The target is a bacterial 3-hydroxybutyrate dehydrogenase, and the binder is a designed miniprotein of 67 residues.

Target sequence: MLNLMLRAPFYLSKLTIPHMRNSREGTGAIGNMASIHAHISTLNKPVYNITKFGLRALTQSIAAEGEGKIRSFTVSTGFVKTALTLNQIPAQADQRGITPEEVVRDVMLGPSRVKEMMSPIEVANLFLFGFSRHAKYLIGGDLLFDGGVVKTYAQRKAG

Starting binder sequence: MTPAELAEILRELGFRNVRAFRLDDGTGLIIFQMKDGETPLVINFDPEDSSDVPKITAEELRRFRLN

Backbone model:
Amino acid sequence: MLNLMLRAPFYLSKLTIPHMRNSREGTGAIGNMASIHAHISTLNKPVYNITKFGLRALTQSIAAEGEGKIRSFTVSTGFVKTALTLNQIPAQADQRGITPEEVVRDVMLGPSRVKEMMSPIEVANLFLFGFSRHAKYLIGGDLLFDGGVVKTYAQRKAG
Amino acid sequence: MTPAELAEILRELGFRNVRAFRLDDGTGLIIFQMKDGETPLVINFDPEDSSDVPKITAEELRRFRLN
């Protein structure tokens, strides 16, 4: 599992970087879709957490080899309002014995300072910026757009 | 977020030649351009998030590798 999840991004970079170097400008950029779990752990998924943390390390390594011509970055988000995410809500409500509204408010968004899920378009805008000429200093870095989950302490609402 | 979902939004935003697929190991991939003729850009996704895109064909893989 670890070799597959880390090896593929590294291998793809090896395949794409020569094309970027041979392009007219000799430049390029690689984006990686990450998660808050590249920054903090979740229960019962140690391999997943290791792989997500490792993706940030790999991103930095690609950036170092890119020498300012090939950039790389991660986009780290919390919950995004996708069909996959929304389809999980009824099962979690049943499993926890709470309402679907409580799953969203207290479980999914409880640690977030922003009390709505990020939209898929908002994620796309982060990649748009990261690939633009305006992000030339984003080299091996991470766009952490999680509503403060990682960087701030959030208390759950009492019972 | 999945490669298919993000690829659709990239097309709506006007990015060019947007292609999304998964590799044999399940890794999701979007390859696209800001404008025609520019260097392709790549977004990688974890295998767990990439079931909604087709596997890359042998033909596509050969073109991507450029051998």

Everything that follows is computed, not measured: the structures are predicted, and the effect of each sequence change is inferred from how a structure prediction model scores the interface.

The first step is a mutation in the binder's third strand, Asn44 to Tyr. Under Asn44 to Tyr, the interface with the target is predicted to become neither stronger nor weaker. In the parent sequence, Asn44 lies against the target's Leu12 and Asn32, hydrogen-bonds to Asn32, and pairs through its backbone with the target's Gly31 and Met33. Tyr44 keeps the backbone pairing and the Leu12 contact, adds Ile30, and swaps the Asn32 bond for one from its side chain to the backbone of Leu12 and Ser13. One polar contact replaces another, which may be why little changes. The parent sequence stays as it was.

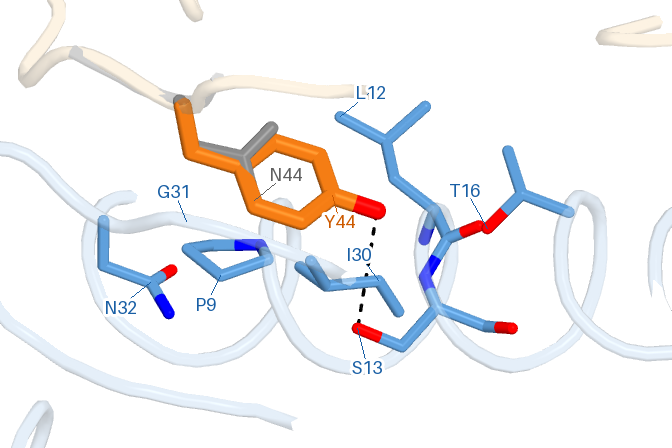
Binder mutation Asn44 to Tyr, with the old side chain in gray, the new one in orange and target residues, including Leu12, Gly31 and Asn32, in blue. The close-ups each come from a single predicted structure, whose polar contacts are dashed; the text goes by what most predictions agree on, which may be fewer bonds.

The next step pairs two binder mutations, Asp25 to Asn and Leu41 to Phe. This double variant binds the target about equally, probably. Asp25, in a loop, touches the target's Leu4; Asn25 only grazes Ala8 instead. Leu41, on the third strand, rests against the target's Phe131, and Phe41 keeps that contact while reaching Ala29. A larger hydrophobic side chain seems to be tolerated at position 41, though the pair can't show what either mutation does alone. Neither is carried forward.

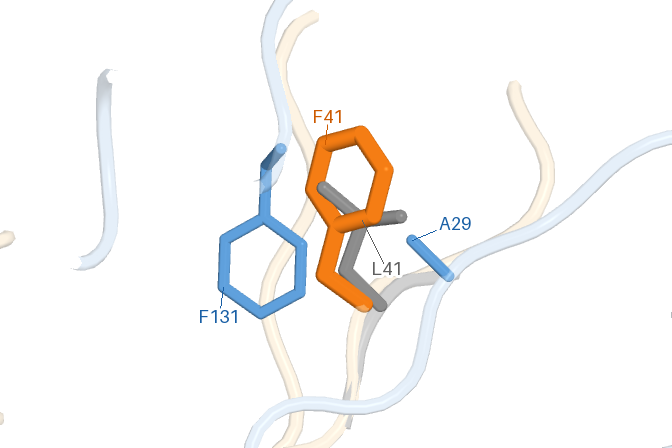
Binder mutation Leu41 to Phe, shown with the target's Ala29 and Phe131.

Now comes Ile43 to Arg, also on the third strand. What Ile43 to Arg does, basically, is reduce binding, and the predicted drop is large. Ile43 sits against two aromatic residues of the target, Phe127 and Phe131. With arginine there, the model can no longer place the residue confidently against the target. The likely reason is charge: a long, positively charged side chain is a poor match for a greasy pocket. The parent sequence is kept.

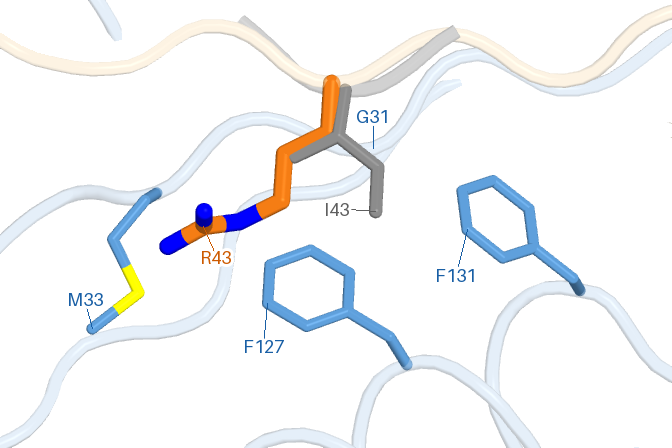
Binder mutation Ile43 to Arg, shown with the target's Gly31, Met33, Phe127 and Phe131.

The following step is Glu48 to Asp, in a binder loop. Under Glu48 to Asp, the interface with the target becomes neither stronger nor weaker, by prediction. Glu48 touches the target's Tyr48, and the shorter Asp48 makes no lasting contact with the target. The binder's Leu13 meanwhile picks up the target's Ile121. Losing the Tyr48 contact appears to cost little, so it probably contributes little. The parent sequence is unchanged.

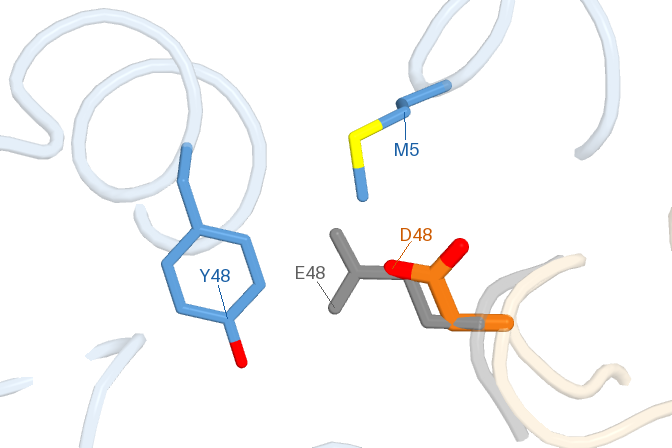
Binder mutation Glu48 to Asp, shown with the target's Met5 and Tyr48.

This step combines Leu6 to Arg, on the binder's first helix, with Leu41 to Phe. The double variant binds the target much worse, probably. Leu6 lies against the target's Ala124 and Phe127, while Leu41 meets Phe131. In the variant, neither new residue has a position the model trusts. Leu41 to Phe was tolerated beside Asp25 to Asn, so suspicion falls on the charged arginine in a hydrophobic patch, but this pair alone doesn't prove it. Neither mutation is kept.

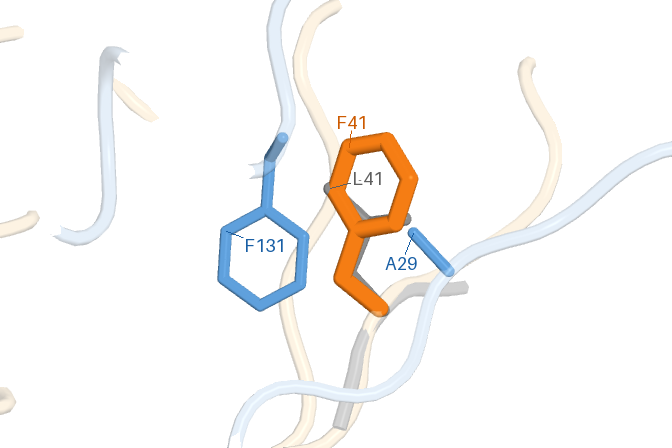
Binder mutation Leu41 to Phe, from the variant that also carries Leu6 to Arg, shown with the target's Ala29 and Phe131.

Next is Arg65 to Gln, near the end of the binder. What Arg65 to Gln does, basically, is leave binding as it was, according to the prediction. Arg65 only brushes the target's Leu15 and His19, and Gln65 has no stable contact at all. With so little contact to begin with, there is probably little to lose. The parent sequence carries on without the mutation.

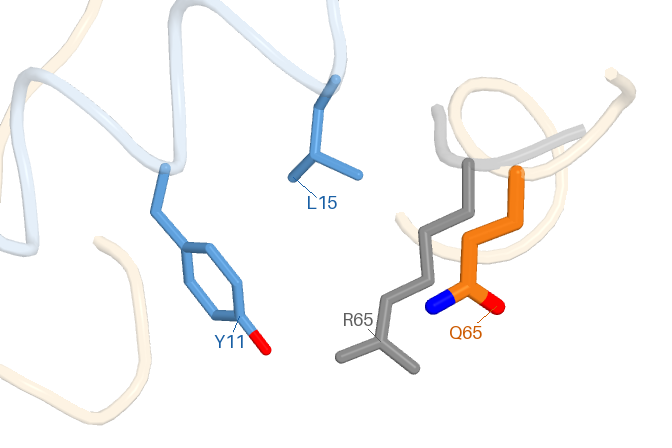
Binder mutation Arg65 to Gln, shown with the target's Tyr11 and Leu15.

Two neighboring loop mutations come together here, Glu38 to Asp and Thr39 to Pro. Under this pair, the interface with the target is expected to become neither stronger nor weaker. Residue 38 has no firm contact with the target before or after. Thr39 touches the target's Met20 and Ser23 and hydrogen-bonds to Ser23; Pro39 gives up that bond and Met20, but keeps Ser23 and gains Thr27. The exchange of contacts may roughly balance. The parent sequence remains in place.

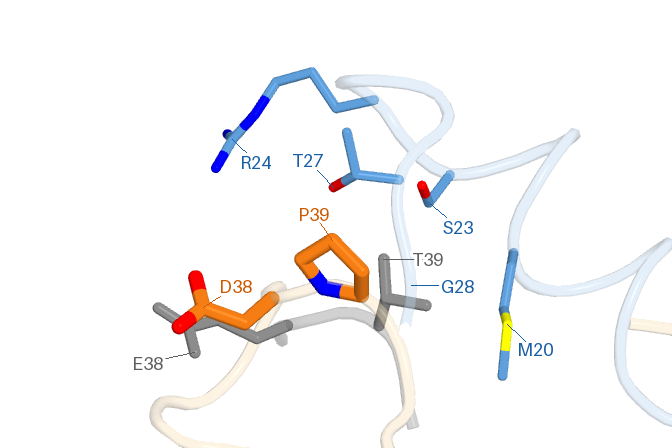
Binder mutations Glu38 to Asp and Thr39 to Pro, shown with target residues including Met20, Ser23 and Thr27.

The next mutation, Glu5 to Tyr, is on the binder's first helix. The Glu5 to Tyr variant binds the target about equally, probably. Glu5 touches the target's Thr82. Tyr5 keeps that contact, adds Pro120, and hydrogen-bonds through its side chain to the backbone of Ala83. The contacts look richer, yet the prediction barely moves, and they don't explain why. It is a useful reminder that counting contacts is not the same as predicting affinity. The mutation is not adopted.

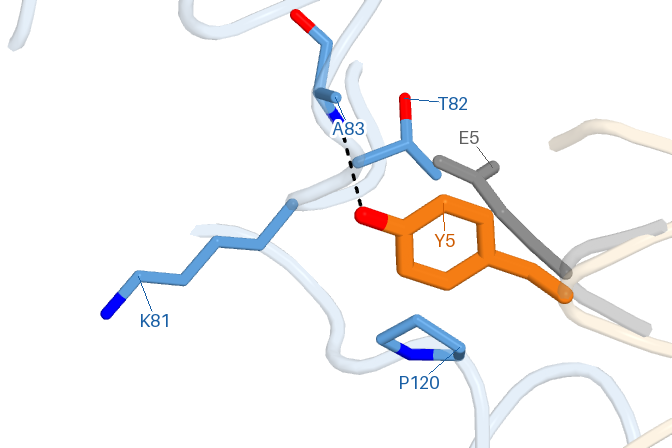
Binder mutation Glu5 to Tyr, shown with the target's Lys81, Thr82, Ala83 and Pro120.

This step joins Thr39 to Pro with Asn44 to His. What the pair does, basically, is boost binding, or so the model predicts. Pro39 again trades Met20 and the Ser23 hydrogen bond for contact with the target's Ser23 and Thr27. His44 stays against Leu12 and Asn32 and keeps the backbone pairing with Gly31 and Met33, while the side-chain bond to Asn32 is gone. Thr39 to Pro made no clear difference alongside Glu38 to Asp, which hints that His44 matters, but the credit can't be divided. Both mutations enter the parent sequence.

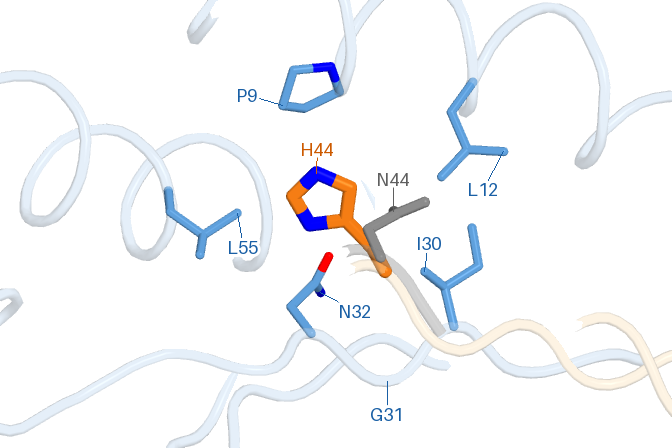
Binder mutation Asn44 to His, shown with target residues including Leu12, Gly31 and Asn32.

On that new parent comes Asp25 to Ser. Under Asp25 to Ser, the interface with the target is predicted to become stronger. The residue itself offers no explanation: Asp25 and Ser25 both just graze the target's Leu4 and Ala8. Elsewhere, the binder's Leu23, Met34 and Pro40 gain contact with the target's Leu12, Phe131 and Met20, while Pro39 loses Ser23 and Phe64 loses Leu15. Whether these shifts cause the gain is unclear. Ser25 is carried forward.

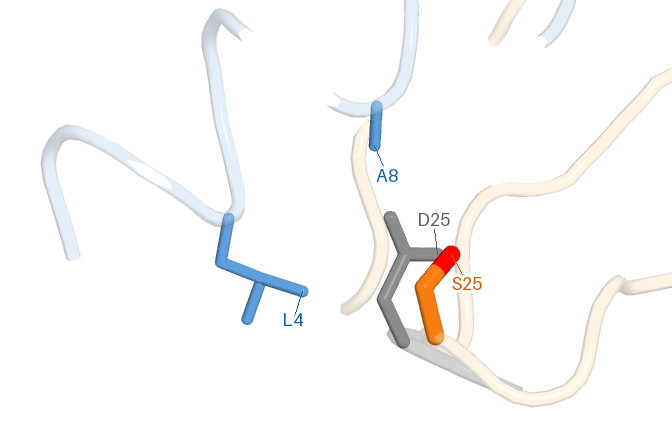
Binder mutation Asp25 to Ser, shown with the target's Leu4 and Ala8.

The next pair is Thr27 to Val, on the binder's second strand, and Asp46 to Glu, in a loop. The double variant binds the target worse, probably. Val27 holds the same contact with the target's Ala8 as Thr27 did. Asp46 touches Met5 and forms a salt bridge with the target's Lys52; Glu46 keeps the negative charge but only skims Met5, Lys52 and Leu55. The weakened salt bridge is a plausible cause, though the two mutations aren't separated. The parent sequence keeps Thr27 and Asp46.

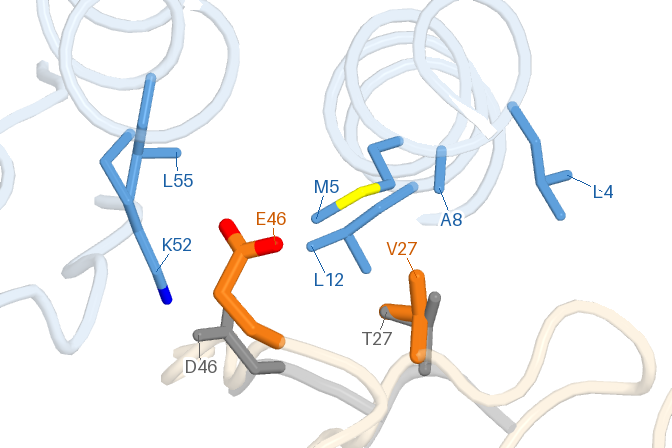
Binder mutations Thr27 to Val and Asp46 to Glu, shown with target residues including Ala8, Leu12 and Lys52.

Position 27 is changed alone this time, Thr27 to Ile. What Thr27 to Ile does, basically, is reduce binding, again as a prediction. Ile27 keeps the target's Ala8 and adds Pro9, so its own contacts grow. At the same time, the binder's Met34 loses Phe131 and Leu41 loses Ala29. The bulkier side chain may disturb its surroundings, but the contacts don't settle the matter. The parent sequence stands.

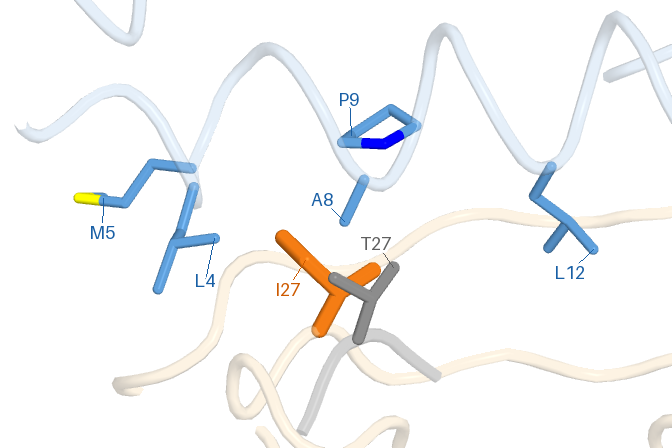
Binder mutation Thr27 to Ile, shown with target residues including Ala8, Pro9 and Leu12.

Valine returns in the pair Thr27 to Val and Phe64 to Pro. Under these two mutations, the interface with the target becomes weaker, by prediction. Val27 still rests against the target's Ala8. Phe64 makes a backbone hydrogen bond to the target's His19, whereas Pro64 merely grazes that residue. Losing the bond may contribute, but with two changes at once the cause stays open. Neither is retained.

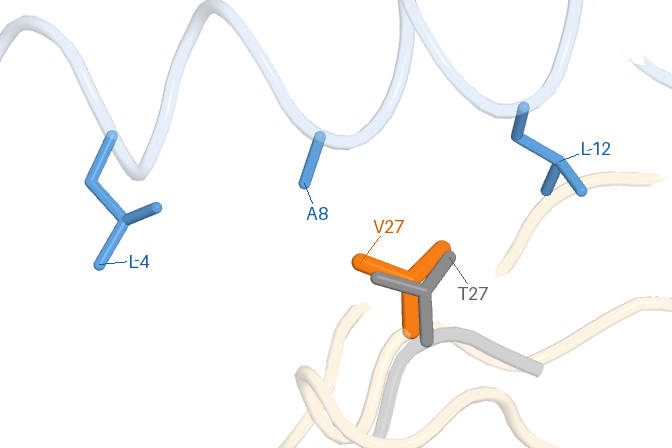
Binder mutation Thr27 to Val, from the variant that also carries Phe64 to Pro, shown with the target's Leu4, Ala8 and Leu12.

The step after that is Leu29 to Phe, on the second strand. The Leu29 to Phe variant binds the target better, probably. Both the old and the new side chain sit against the target's Leu12, so the list of partners is the same. A larger aromatic side chain may simply cover more of that hydrophobic surface. Phe29 joins the parent sequence.

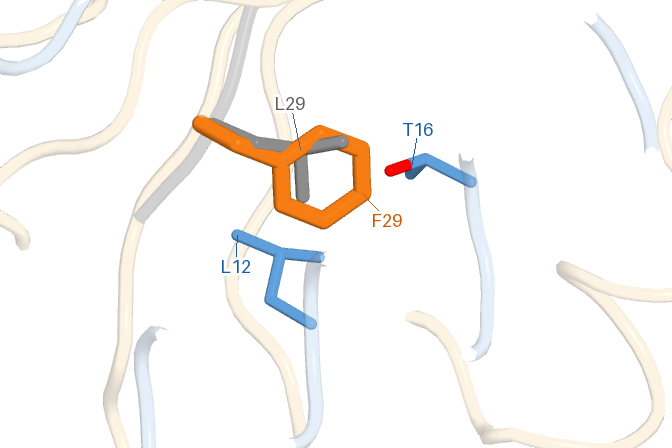
Binder mutation Leu29 to Phe, shown with the target's Leu12 and Thr16.

Two strand positions now change together, Thr27 to Val and His44 to Val. What this pair does, basically, is boost binding, in the model's estimate. Val27 keeps the target's Leu12 and regains Ala8. Val44 retains Leu12, Asn32 and the backbone pairing with Gly31 and Met33, but gives up Ser13, Ile30 and the hydrogen bond to Asn32. Two small hydrophobic side chains near Leu12 probably suit that greasy surface. The credit belongs to the pair, and both valines are carried forward.

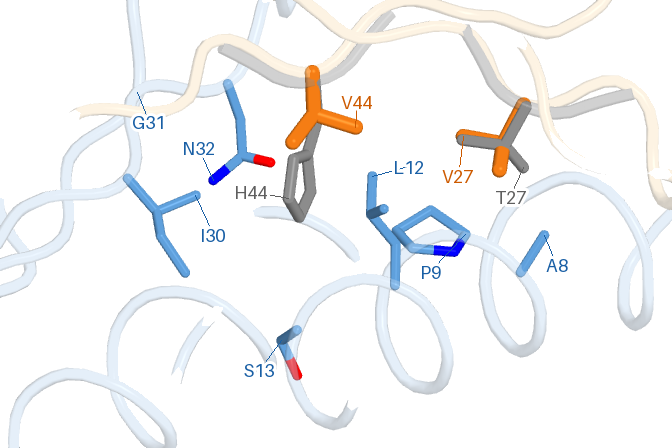
Binder mutations Thr27 to Val and His44 to Val, shown with target residues including Ala8, Leu12 and Asn32.

Position 43 is revisited with Ile43 to Tyr. Under Ile43 to Tyr, the interface with the target is predicted to become much weaker. Tyr43 still lies against the target's Phe127 and Phe131 and even adds Gly31 and Met33. Nearby, though, the binder's Phe45 loses Met33 and Asp46 loses Met5. Tyrosine is bulkier than isoleucine and carries a polar hydroxyl, and either could make it a poor fit here. The parent sequence keeps Ile43.

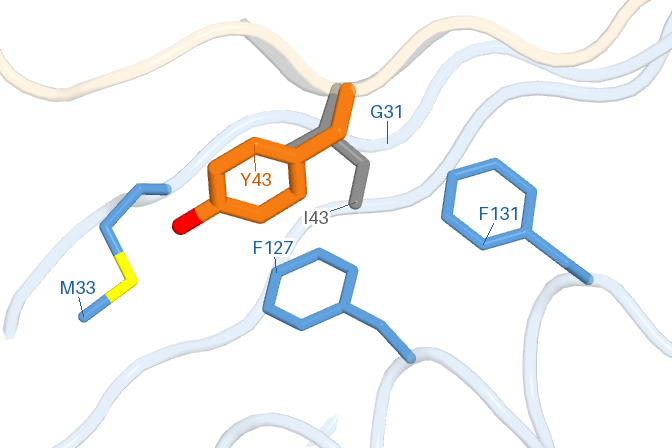
Binder mutation Ile43 to Tyr, shown with the target's Gly31, Met33, Phe127 and Phe131.

The loop is changed next, with Pro39 to Asn. The Pro39 to Asn variant binds the target about equally, probably. Pro39 touches the target's Thr27; Asn39 does too, and also reaches Gly28. The main contact survives, which fits the flat result. Pro39 stays in the parent sequence.

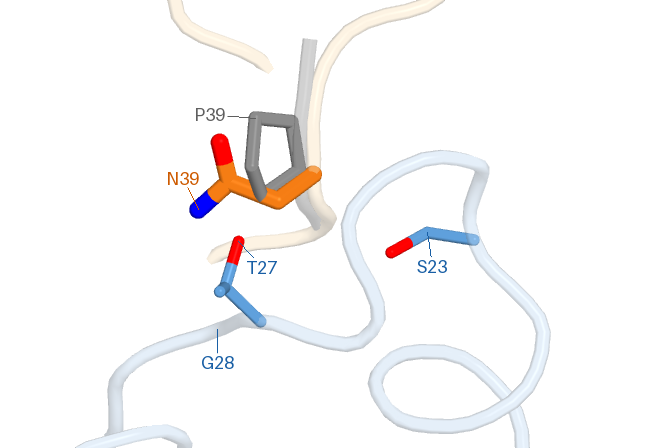
Binder mutation Pro39 to Asn, shown with the target's Ser23, Thr27 and Gly28.

This step couples Val27 to Gly with Phe45 to Tyr. What the pair does, basically, is reduce binding, the model predicts. Val27 rests against the target's Ala8 and Leu12, and Gly27, with no side chain, scarcely reaches them. Tyr45 keeps Phe45's contact with Met33. The lost hydrophobic contact at position 27 is the likelier cause, although the two mutations aren't tested apart. Neither is adopted.

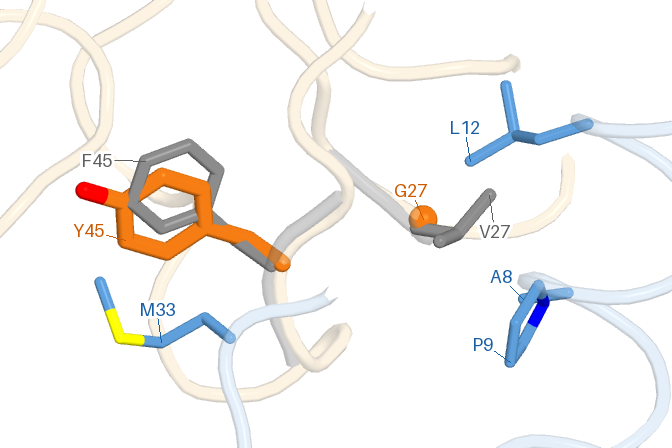
Binder mutations Val27 to Gly and Phe45 to Tyr, shown with the target's Ala8, Pro9, Leu12 and Met33.

Position 43 changes once more, Ile43 to Gln. Under Ile43 to Gln, the interface with the target becomes much weaker, by prediction. Gln43 still touches the target's Phe127 and Phe131, adds Gly31, and hydrogen-bonds through its side chain to that glycine's backbone. The new bond evidently doesn't compensate. An uncharged but polar side chain is probably still out of place between two phenylalanines. Ile43 remains.

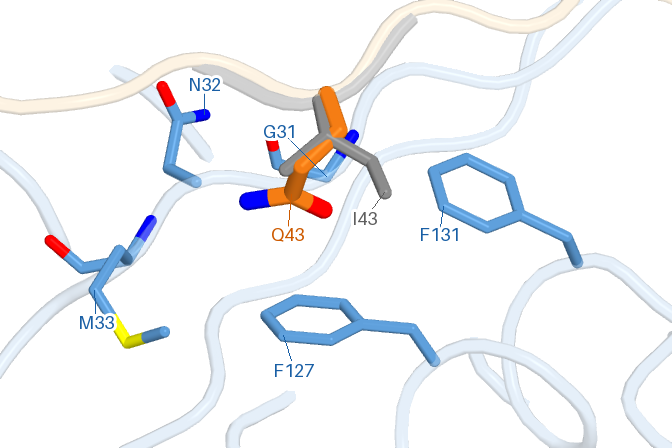
Binder mutation Ile43 to Gln, shown with target residues including Gly31, Phe127 and Phe131.

The best design overall is therefore the parent sequence that entered this last step. It differs from the starting binder by Asp25 to Ser, Thr27 to Val, Leu29 to Phe, Thr39 to Pro and Asn44 to Val, and it is predicted to bind far better than the start.

Final binder sequence: MTPAELAEILRELGFRNVRAFRLDSGVGFIIFQMKDGEPPLVIVFDPEDSSDVPKITAEELRRFRLN

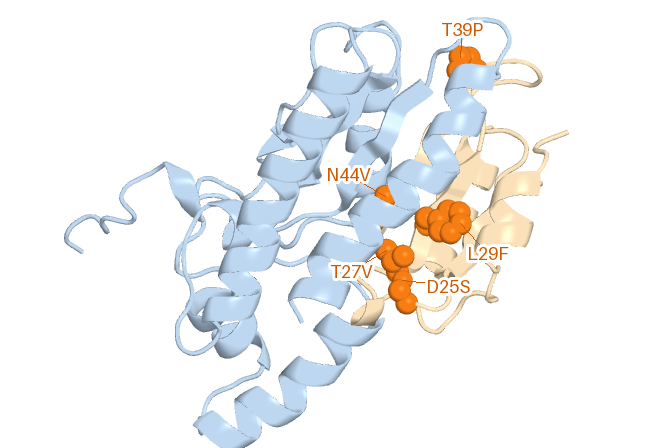
The whole final complex, with the target in pale blue, the binder in pale orange and the side chains that differ from the start as orange spheres.

What does this target want from a binder? Above all, the predictions favor a hydrophobic side chain facing its Phe127 and Phe131. Ile43 fills that place, and arginine, tyrosine and glutamine all cost a great deal there, so polar or charged replacements are best avoided. Leu6 and Ile9 extend the hydrophobic contact to Ala124, Phe127, Pro120 and Ile121; the one variant with arginine at position 6 fares badly, though it also carries a second mutation.

Around the target's Leu12, the predictions favor Phe29, the clearest single gain on this surface, and Val27 with Val44. Position 27 needs care: isoleucine alone is worse, and valine does well only in the pair with Val44, after Phe29 is in place. At position 44, the backbone pairing with Gly31 and Met33 persists through every side chain tried.

At the edge, Asp46 is worth keeping for its salt bridge with the target's Lys52, since the variant with glutamate there does worse, if not provably for that reason. Ser25 is favored over aspartate, without a clear explanation from the contacts. Positions 5, 48 and 65 tolerate the changes tried, and position 39 accepts proline or asparagine, so these are places to adjust other properties at little predicted cost.